Student: The target is a universal stress protein, or possibly one domain of it: MFNQILVAIDGSKISERAFHLALEEARIWKAKIHVLYVVETGLFSSLPMDNTWEIMYSMLEKEGKEALDSAIREAQEKSVDIETHIKSGHAGNEILKVSKELGVDLVVVGSHGRSEVDRLLLGSVSSFVVTNSTVTVMVVRP

The starting minibinder is: MSEEEKKEMARQILKALAALIPDPEIRDSLKKVVENLNVDSLKEFIEKYKDSEKMDHVIYQLFKRILKEMQ

Backbone model:
């Protein structure tokens, strides 16, 4: 059914659950899994503009690379073909852009990307991706 | 970069992160850490909130990265 799967991770527990579900789908269908980490530059929009932005960006980039390395190890343990991607910007936009560039047939996201006050609602990223994707989207709940 | 410069940079980053935390209890706890910043006080803060649903996971990961850089 699926040939190429894209999953977005951000270091949260729900994104880890999304990754594990996507990995199992990739194993079942013998699909290639693409794992995307987006450094969300909008997180810093309310902060003073100085070199602190560059330092925080570098720290988040390091966290992303470590998460992607862990994903590689898990996929290798299950003999799943994996490729990893790191991007920066608006997470929803980057997910859609990468999904189109890679020609994936499934996009997997968590229901929330960051902690939010009302956990009964979809987060802004998952809502954006569901609304704007031209391919099947799996939204993973807690 | 000197140890003092690294510590002042960490203080600057933690101050910026406090502004991003909507929960007043967590924000006030972090401000106290910033006032007397050291490895032990930051470790205690990170452990206290490691499973908190009120803590943004990206911000929490930055706390952990800052602690790594201080050690």
């Amino acid at each position: 059914m699926f040939n190429q799967i894209l999953v977005a991770i951000d270091g949260s527990k729900i994104s880890e659950r999304a990754f594990h579900l996507a990995l199992e789908e990739a194993r079942i269908w013998k699909a290639k899994i693409h794992v995307l980490y987006v450094v969300e530059t909008g997180l810093f929009s309310s902060l003073p503009m100085d070199n602190t932005w560059e330092i925080m960006y570098s720290m988040l980039e390091k966290e992303g690379k470590e998460a992607l390395d862990s994903a590689i190890r898990e996929a290798q343990e299950k003999s799943v073909d994996i490729e990893t991607h790191i991007k920066s910007g608006h997470a929803g936009n980057e997910i859609l852009k990468v999904s189109k560039e890679l020609g994936v047939d499934l996009v997997v996201v968590g229901s929330h990307g960051r902690s939010e006050v009302d956990r009964l609602l979809l987060g802004s990223v998952s809502s954006f991706v569901v609304t704007n994707s031209t391919v099947t989207v799996m939204v993973v709940r807690p | 970069m000197s140890e003092e410069e690294k510590k002042e940079m960490a203080r600057q980053i933690l101050k910026a992160l406090a502004a991003l935390i909507p929960d007043p209890e967590i924000r006030d706890s972090l401000k106290k850490v910033v006032e007397n910043l050291n490895v032990d006080s930051l470790k205690e803060f990170i452990e206290k909130y490691k499973d908190s649903e009120k803590m943004d996971h990206v911000i929490y990961q930055l706390f952990k990265r800052i602690l790594k850089e201080m050690q």

Tutor: Every structure and outcome here is computed, and none has been confirmed by experiment.

Student: The first step is Ile13→Val in the binder's first helix, where isoleucine touches target Ile55, Met56 and Met59. What happens to binding?

Tutor: Predicted binding increases, and this becomes the reference. Valine keeps Ile55 and Met56, while binder Gln12 gains hydrogen bonds to target Asn51 and Thr52. The smaller side chain may let the helix settle closer.

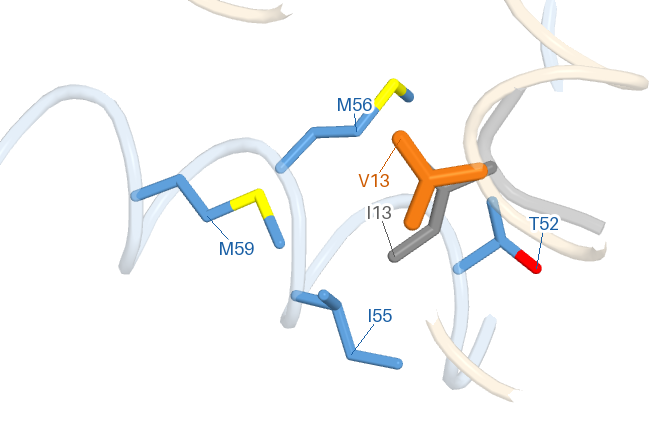
Ile13→Val near target Thr52, Ile55, Met56 and Met59, with the old side chain gray, the new one orange and target residues blue. The close-ups each come from a single predicted structure, whose polar contacts are dashed; the discussion ignores those that don't recur across predictions.

Student: In the fourth helix, Ile66 rests against target Met59. Does Ile66→Arg undermine the reference?

Tutor: Yes, predicted binding falls sharply. No reliable bound arrangement emerges, but a charged group probably suits that greasy methionine poorly.

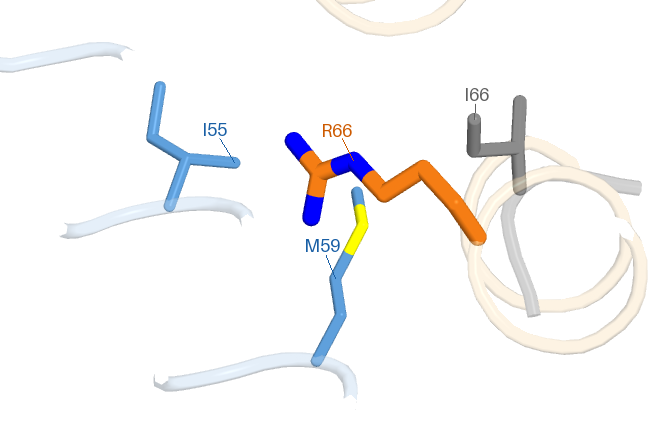
Ile66→Arg overlaid on the earlier design's pose, near target Ile55 and Met59.

Student: Gln61 hydrogen-bonds to target Tyr37 and the Asp10 backbone, and Glu69 pairs with target Lys62. Does binding survive Gln61→Ser with Glu69→Ala?

Tutor: No, it is predicted to weaken greatly, and the binder's placement becomes uncertain. Both replacements may be too short for those polar links, though their effects can't be separated.

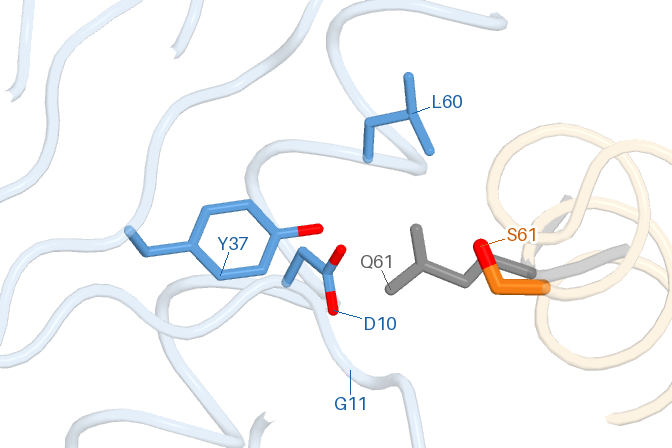
Gln61→Ser overlaid on the earlier design's pose, near target Asp10, Gly11 and Tyr37.

Student: Val13 touches target Ile55 and Met56. Arg65 lies against target Met59 and Lys62 and forms salt bridges with Glu63 and Glu66. How do Val13→Ile and Arg65→Pro affect the favourability of binding?

Tutor: Its computed value goes far down. Isoleucine regains Met59, but Gln12 loses its hydrogen bonds, and proline touches only Glu63. Reversing the first step presumably costs something, on top of lost salt bridges and a proline that may distort the helix.

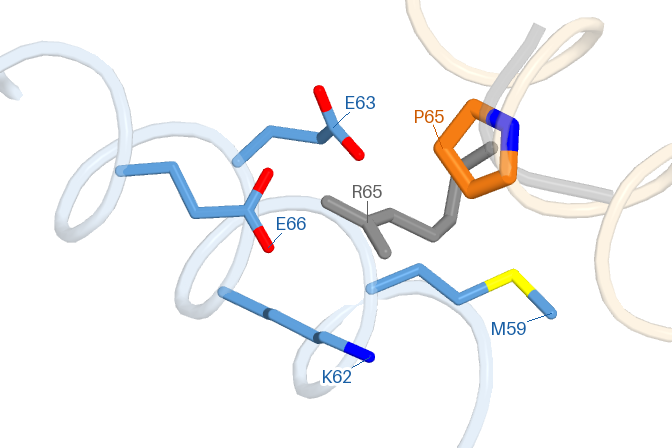
Arg65→Pro near target Met59, Lys62, Glu63 and Glu66.

Student: Glu53, in a binder loop, leans on target Ser115. What follows from Glu53→Pro?

Tutor: Predicted binding stays about level, so the reference stands. Proline only grazes Ser115, and binder Leu62 loses touch with target Phe44. This loop position seems to contribute little.

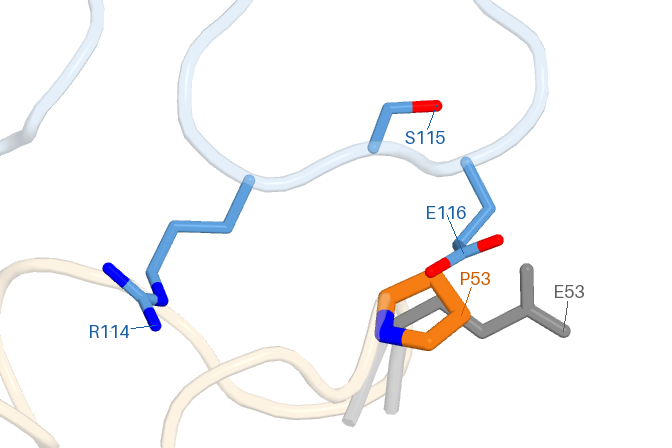
Glu53→Pro near target Arg114, Ser115 and Glu116.

Student: Leu20 contacts target Leu47, and Val58 meets target Glu40, Leu43 and Leu60. Do Leu20→Met and Val58→Thr set the design back?

Tutor: No, it keeps pace in the prediction, without displacing the reference. Methionine reaches target Leu43 and Met56 as well as Leu47. Threonine drops Glu40 but holds both leucines, probably because it is shaped like valine.

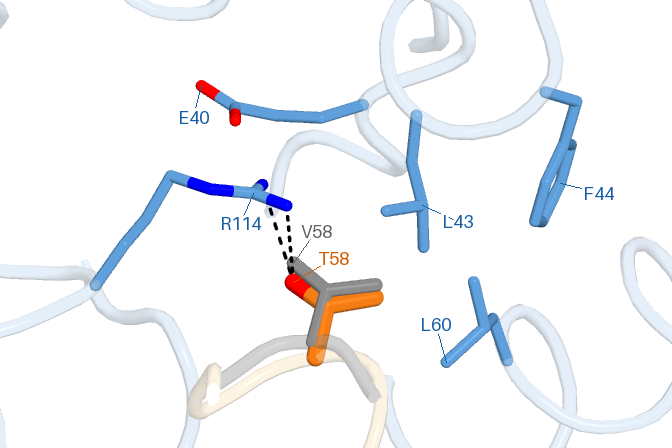
Val58→Thr near target Glu40, Leu43, Phe44 and Leu60.

Student: Val13 sits against target Ile55 and Met56, while Gln61 bonds to target Asp10 and Tyr37. Does binding hold up under Val13→Arg with Gln61→Tyr?

Tutor: No, the predicted loss is large, with no dependable picture of the complex. Arginine would bring charge to a nonpolar patch, and tyrosine may not reproduce glutamine's hydrogen bonds. Either could be responsible.

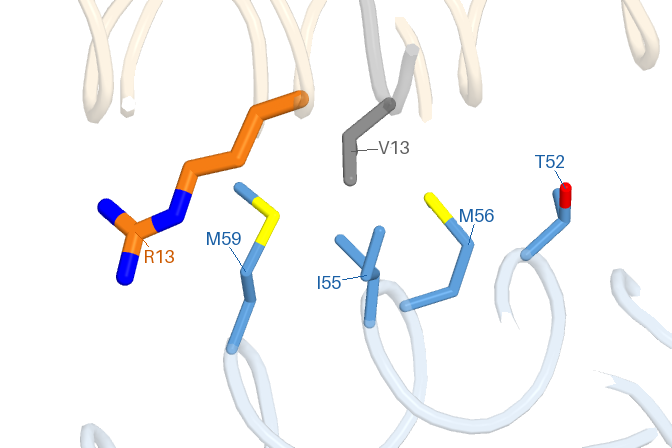
Val13→Arg near target Thr52, Ile55, Met56 and Met59.

Student: Lys64 has no lasting contact with the target. How does Lys64→Arg affect favourability?

Tutor: It is essentially unaffected in the prediction, and the reference stays. Arginine comes near the like-charged target Arg114, apparently at little cost.

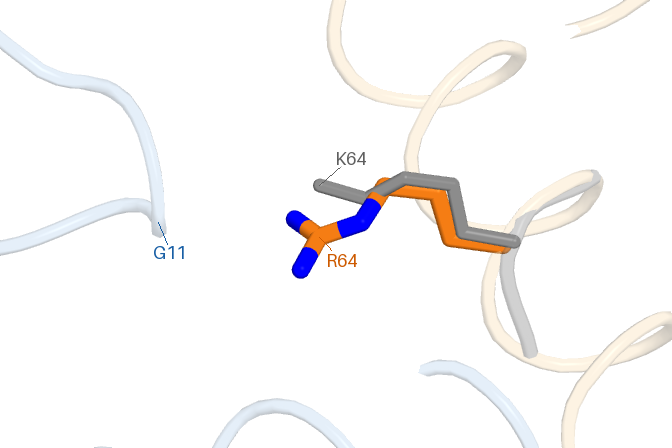
Lys64→Arg near target Gly11.

Student: Loop residue Lys50 has no regular partner, while His57, in the fourth helix, hydrogen-bonds to target Asp10 and Glu40. What happens with Lys50→Glu and His57→Asn?

Tutor: Predicted binding increases greatly, and both swaps enter the reference. Glu50 and binder Asp51 now form salt bridges with target Lys13. Asn57 bonds to the target's Asp10 backbone, and binder Gln61 shifts from that backbone to Gly11's. Complementary charge is a plausible reason, but the smaller asparagine may also help, and neither swap appears alone.

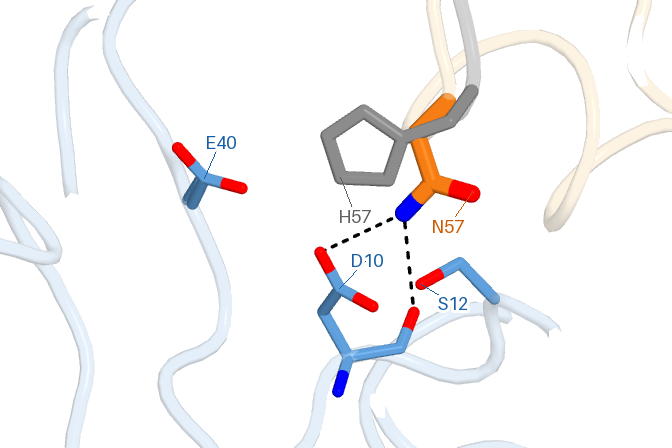
His57→Asn near target Asp10, Ser12 and Glu40.

Student: Ala16 just brushes target Thr52 and Met56, and Lys68 pairs with target Glu63 and Glu66. Do Ala16→Pro and Lys68→Tyr undermine this reference?

Tutor: Yes, heavily, by the prediction. Proline contacts Met56, but tyrosine finds no stable partner, and Gln12 loses its bond to target Asn51. A disturbed first helix and the missing positive charge could both contribute.

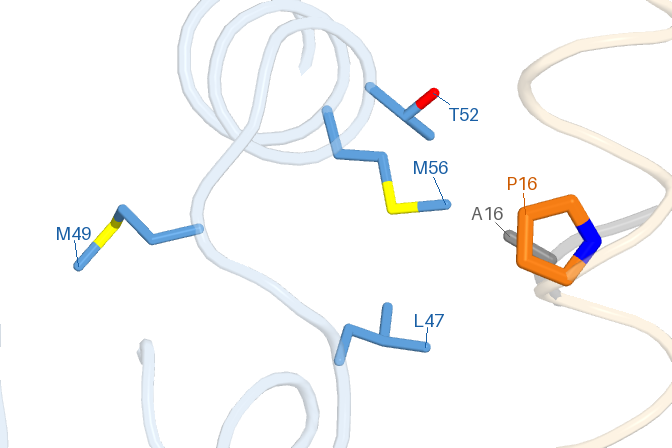
Ala16→Pro near target Leu47, Met49, Thr52 and Met56.

Student: Gln12 bonds to target Asn51 and Thr52, and Leu62 nestles among target Phe44, Met56, Met59 and Leu60. Does binding survive Gln12→Asn with Leu62→Ala?

Tutor: No, it is expected to be far weaker, and no convincing pose is found. Alanine would leave that hydrophobic pocket mostly empty, while asparagine may fall short of glutamine's partners.

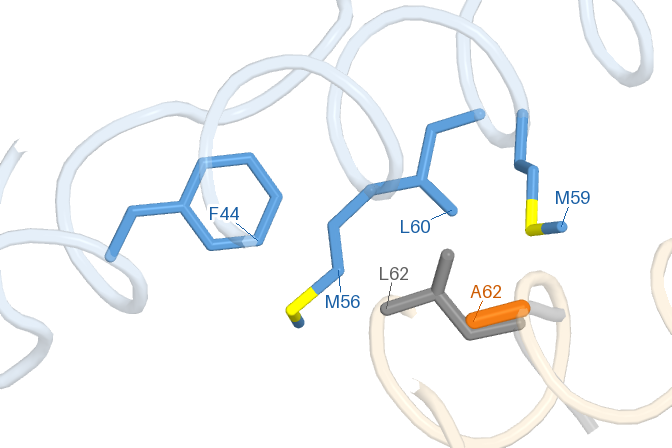
Leu62→Ala near target Phe44, Met56, Met59 and Leu60.

Student: Gln12 holds target Asn51 and Thr52, and Asp51 pairs with target Lys13. How do Gln12→Tyr and Asp51→Gln affect favourability?

Tutor: It drops steeply in the prediction. Tyrosine bonds to Thr52 and rests on target Ile55, but misses Asn51. Neutral Gln51 only skims target Lys13 and Arg114, and binder Glu50 no longer lies snugly against Lys13. The lost salt bridge and hydrogen bond may both matter.

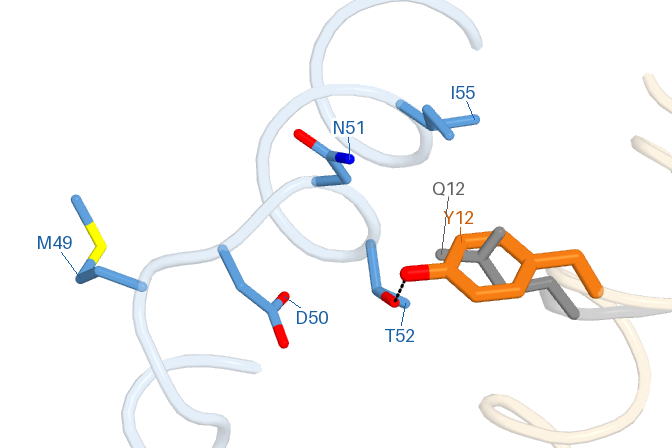
Gln12→Tyr near target Asn51, Thr52 and Ile55.

Student: Met9 touches target Ile55, and Leu62 fills the pocket around target Phe44. What comes of Met9→Gly with Leu62→Thr?

Tutor: Predicted binding decreases greatly, leaving no trustworthy pose. Glycine removes a side chain and may loosen the helix, while threonine is smaller and more polar than leucine. Both steps that shrink Leu62 go badly, which suggests it matters, though each includes a second swap.

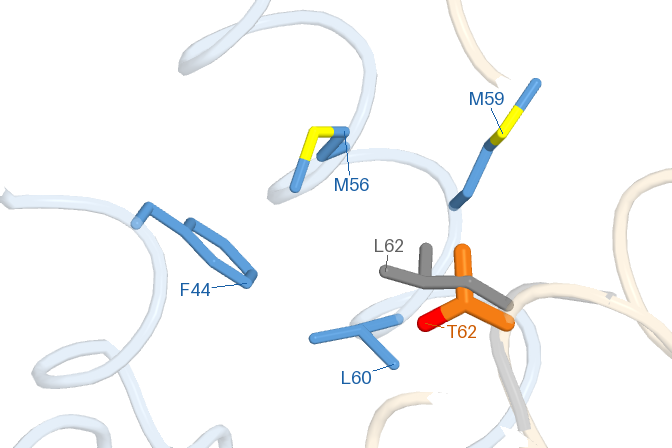
Leu62→Thr overlaid on the earlier design's pose, near target Phe44, Met56, Met59 and Leu60.

Student: Does Lys68→Tyr alone, at the lysine that bridges target Glu63 and Glu66, undermine the reference?

Tutor: Yes, predicted binding is plainly weaker. Tyrosine hardly reaches Glu66, so the positive charge seems useful here. The drop was larger with Ala16→Pro included, implying that the proline does harm too.

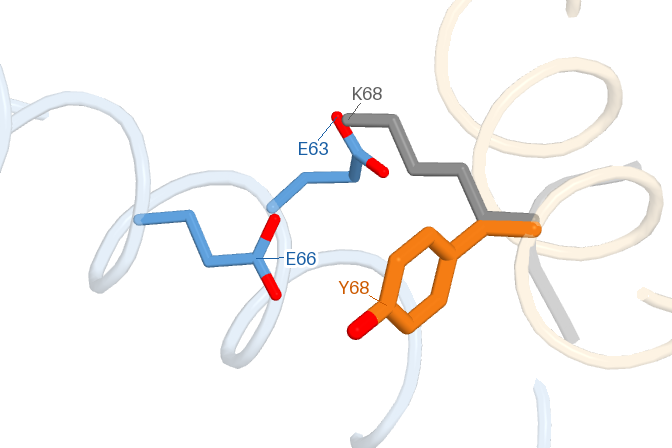
Lys68→Tyr near target Glu63 and Glu66.

Student: Does binding come through Ala16→Leu intact, given alanine's faint contact with target Thr52 and Met56?

Tutor: No, it is predicted to weaken greatly. Leucine presses on Thr52, but Gln12 loses both hydrogen bonds and binder Val13 leaves target Ile55. The bulk probably wedges the helix away, so a lightly touching residue need not have room to grow.

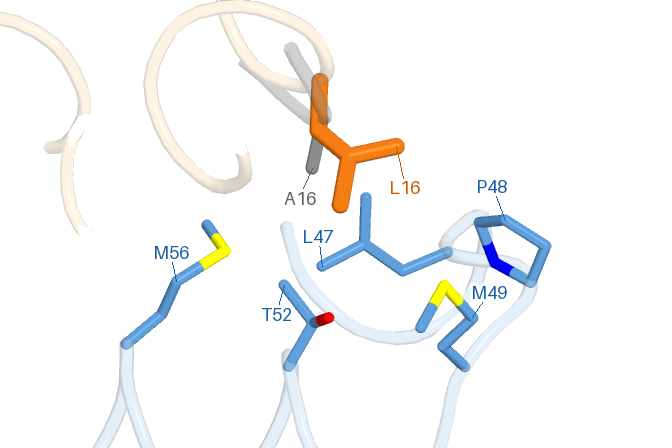
Ala16→Leu near target Leu47, Met49, Thr52 and Met56.

Student: Met9 contacts target Ile55, and Val58 meets target Glu40, Leu43 and Leu60. How do Met9→Thr and Val58→Thr affect favourability?

Tutor: The computed value barely moves, and the reference stays. Thr9 still touches Ile55, Thr58 keeps both leucines, and binder Leu17 picks up target Met56. Threonine's methyl group may supply enough nonpolar contact at both sites.

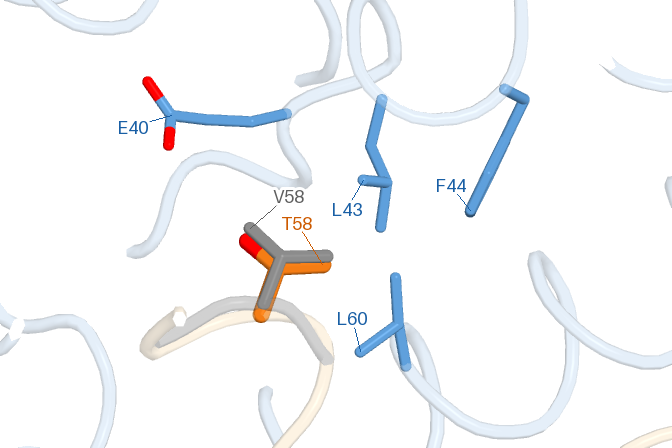
Val58→Thr near target Glu40, Leu43, Phe44 and Leu60.

Student: Which design is best overall?

Tutor: The one carrying Ile13→Val, Lys50→Glu and His57→Asn, which has a confidently modelled interface and is predicted to bind far better than the start: MSEEEKKEMARQVLKALAALIPDPEIRDSLKKVVENLNVDSLKEFIEKYEDSEKMDNVIYQLFKRILKEMQ

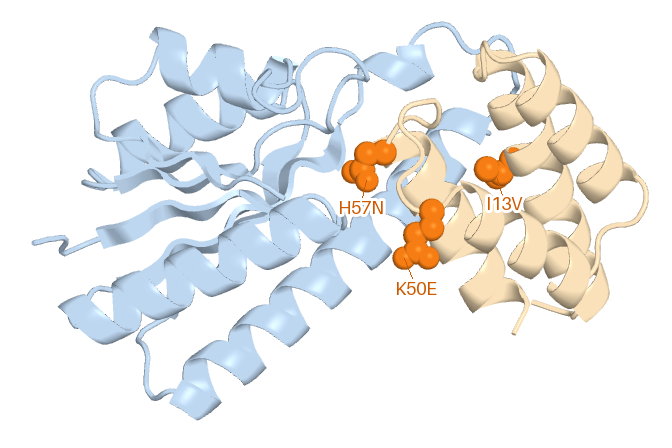
The final complex, with the target pale blue, the binder pale orange and the side chains that differ from the start as orange spheres.

Student: What does this target want from a binder?

Tutor: The predictions favor a hydrophobic centre, with binder Leu62 among target Phe44, Met56, Met59 and Leu60, and Ile66 against Met59. Along the first helix they favor small residues, Val13 and Ala16, which seem to let Gln12 hydrogen-bond to target Asn51 and Thr52.

Around that centre, they favor matched charges: binder Glu50 and Asp51 for target Lys13, binder Arg65 and Lys68 for target Glu63 and Glu66, and binder Glu69 for target Lys62. Binder Asn57 and Gln61 add hydrogen bonds to the target backbone at Asp10 and Gly11. Much of this rests on paired swaps, so the evidence for individual residues is firmest at binder positions 13, 16, 66 and 68.

Binder positions 9, 20, 53, 58 and 64 tolerate some change. The predictions argue against charge on the hydrophobic patch, bulk at position 16, a smaller residue at 62, proline within the contacting helices, and giving up the salt bridges.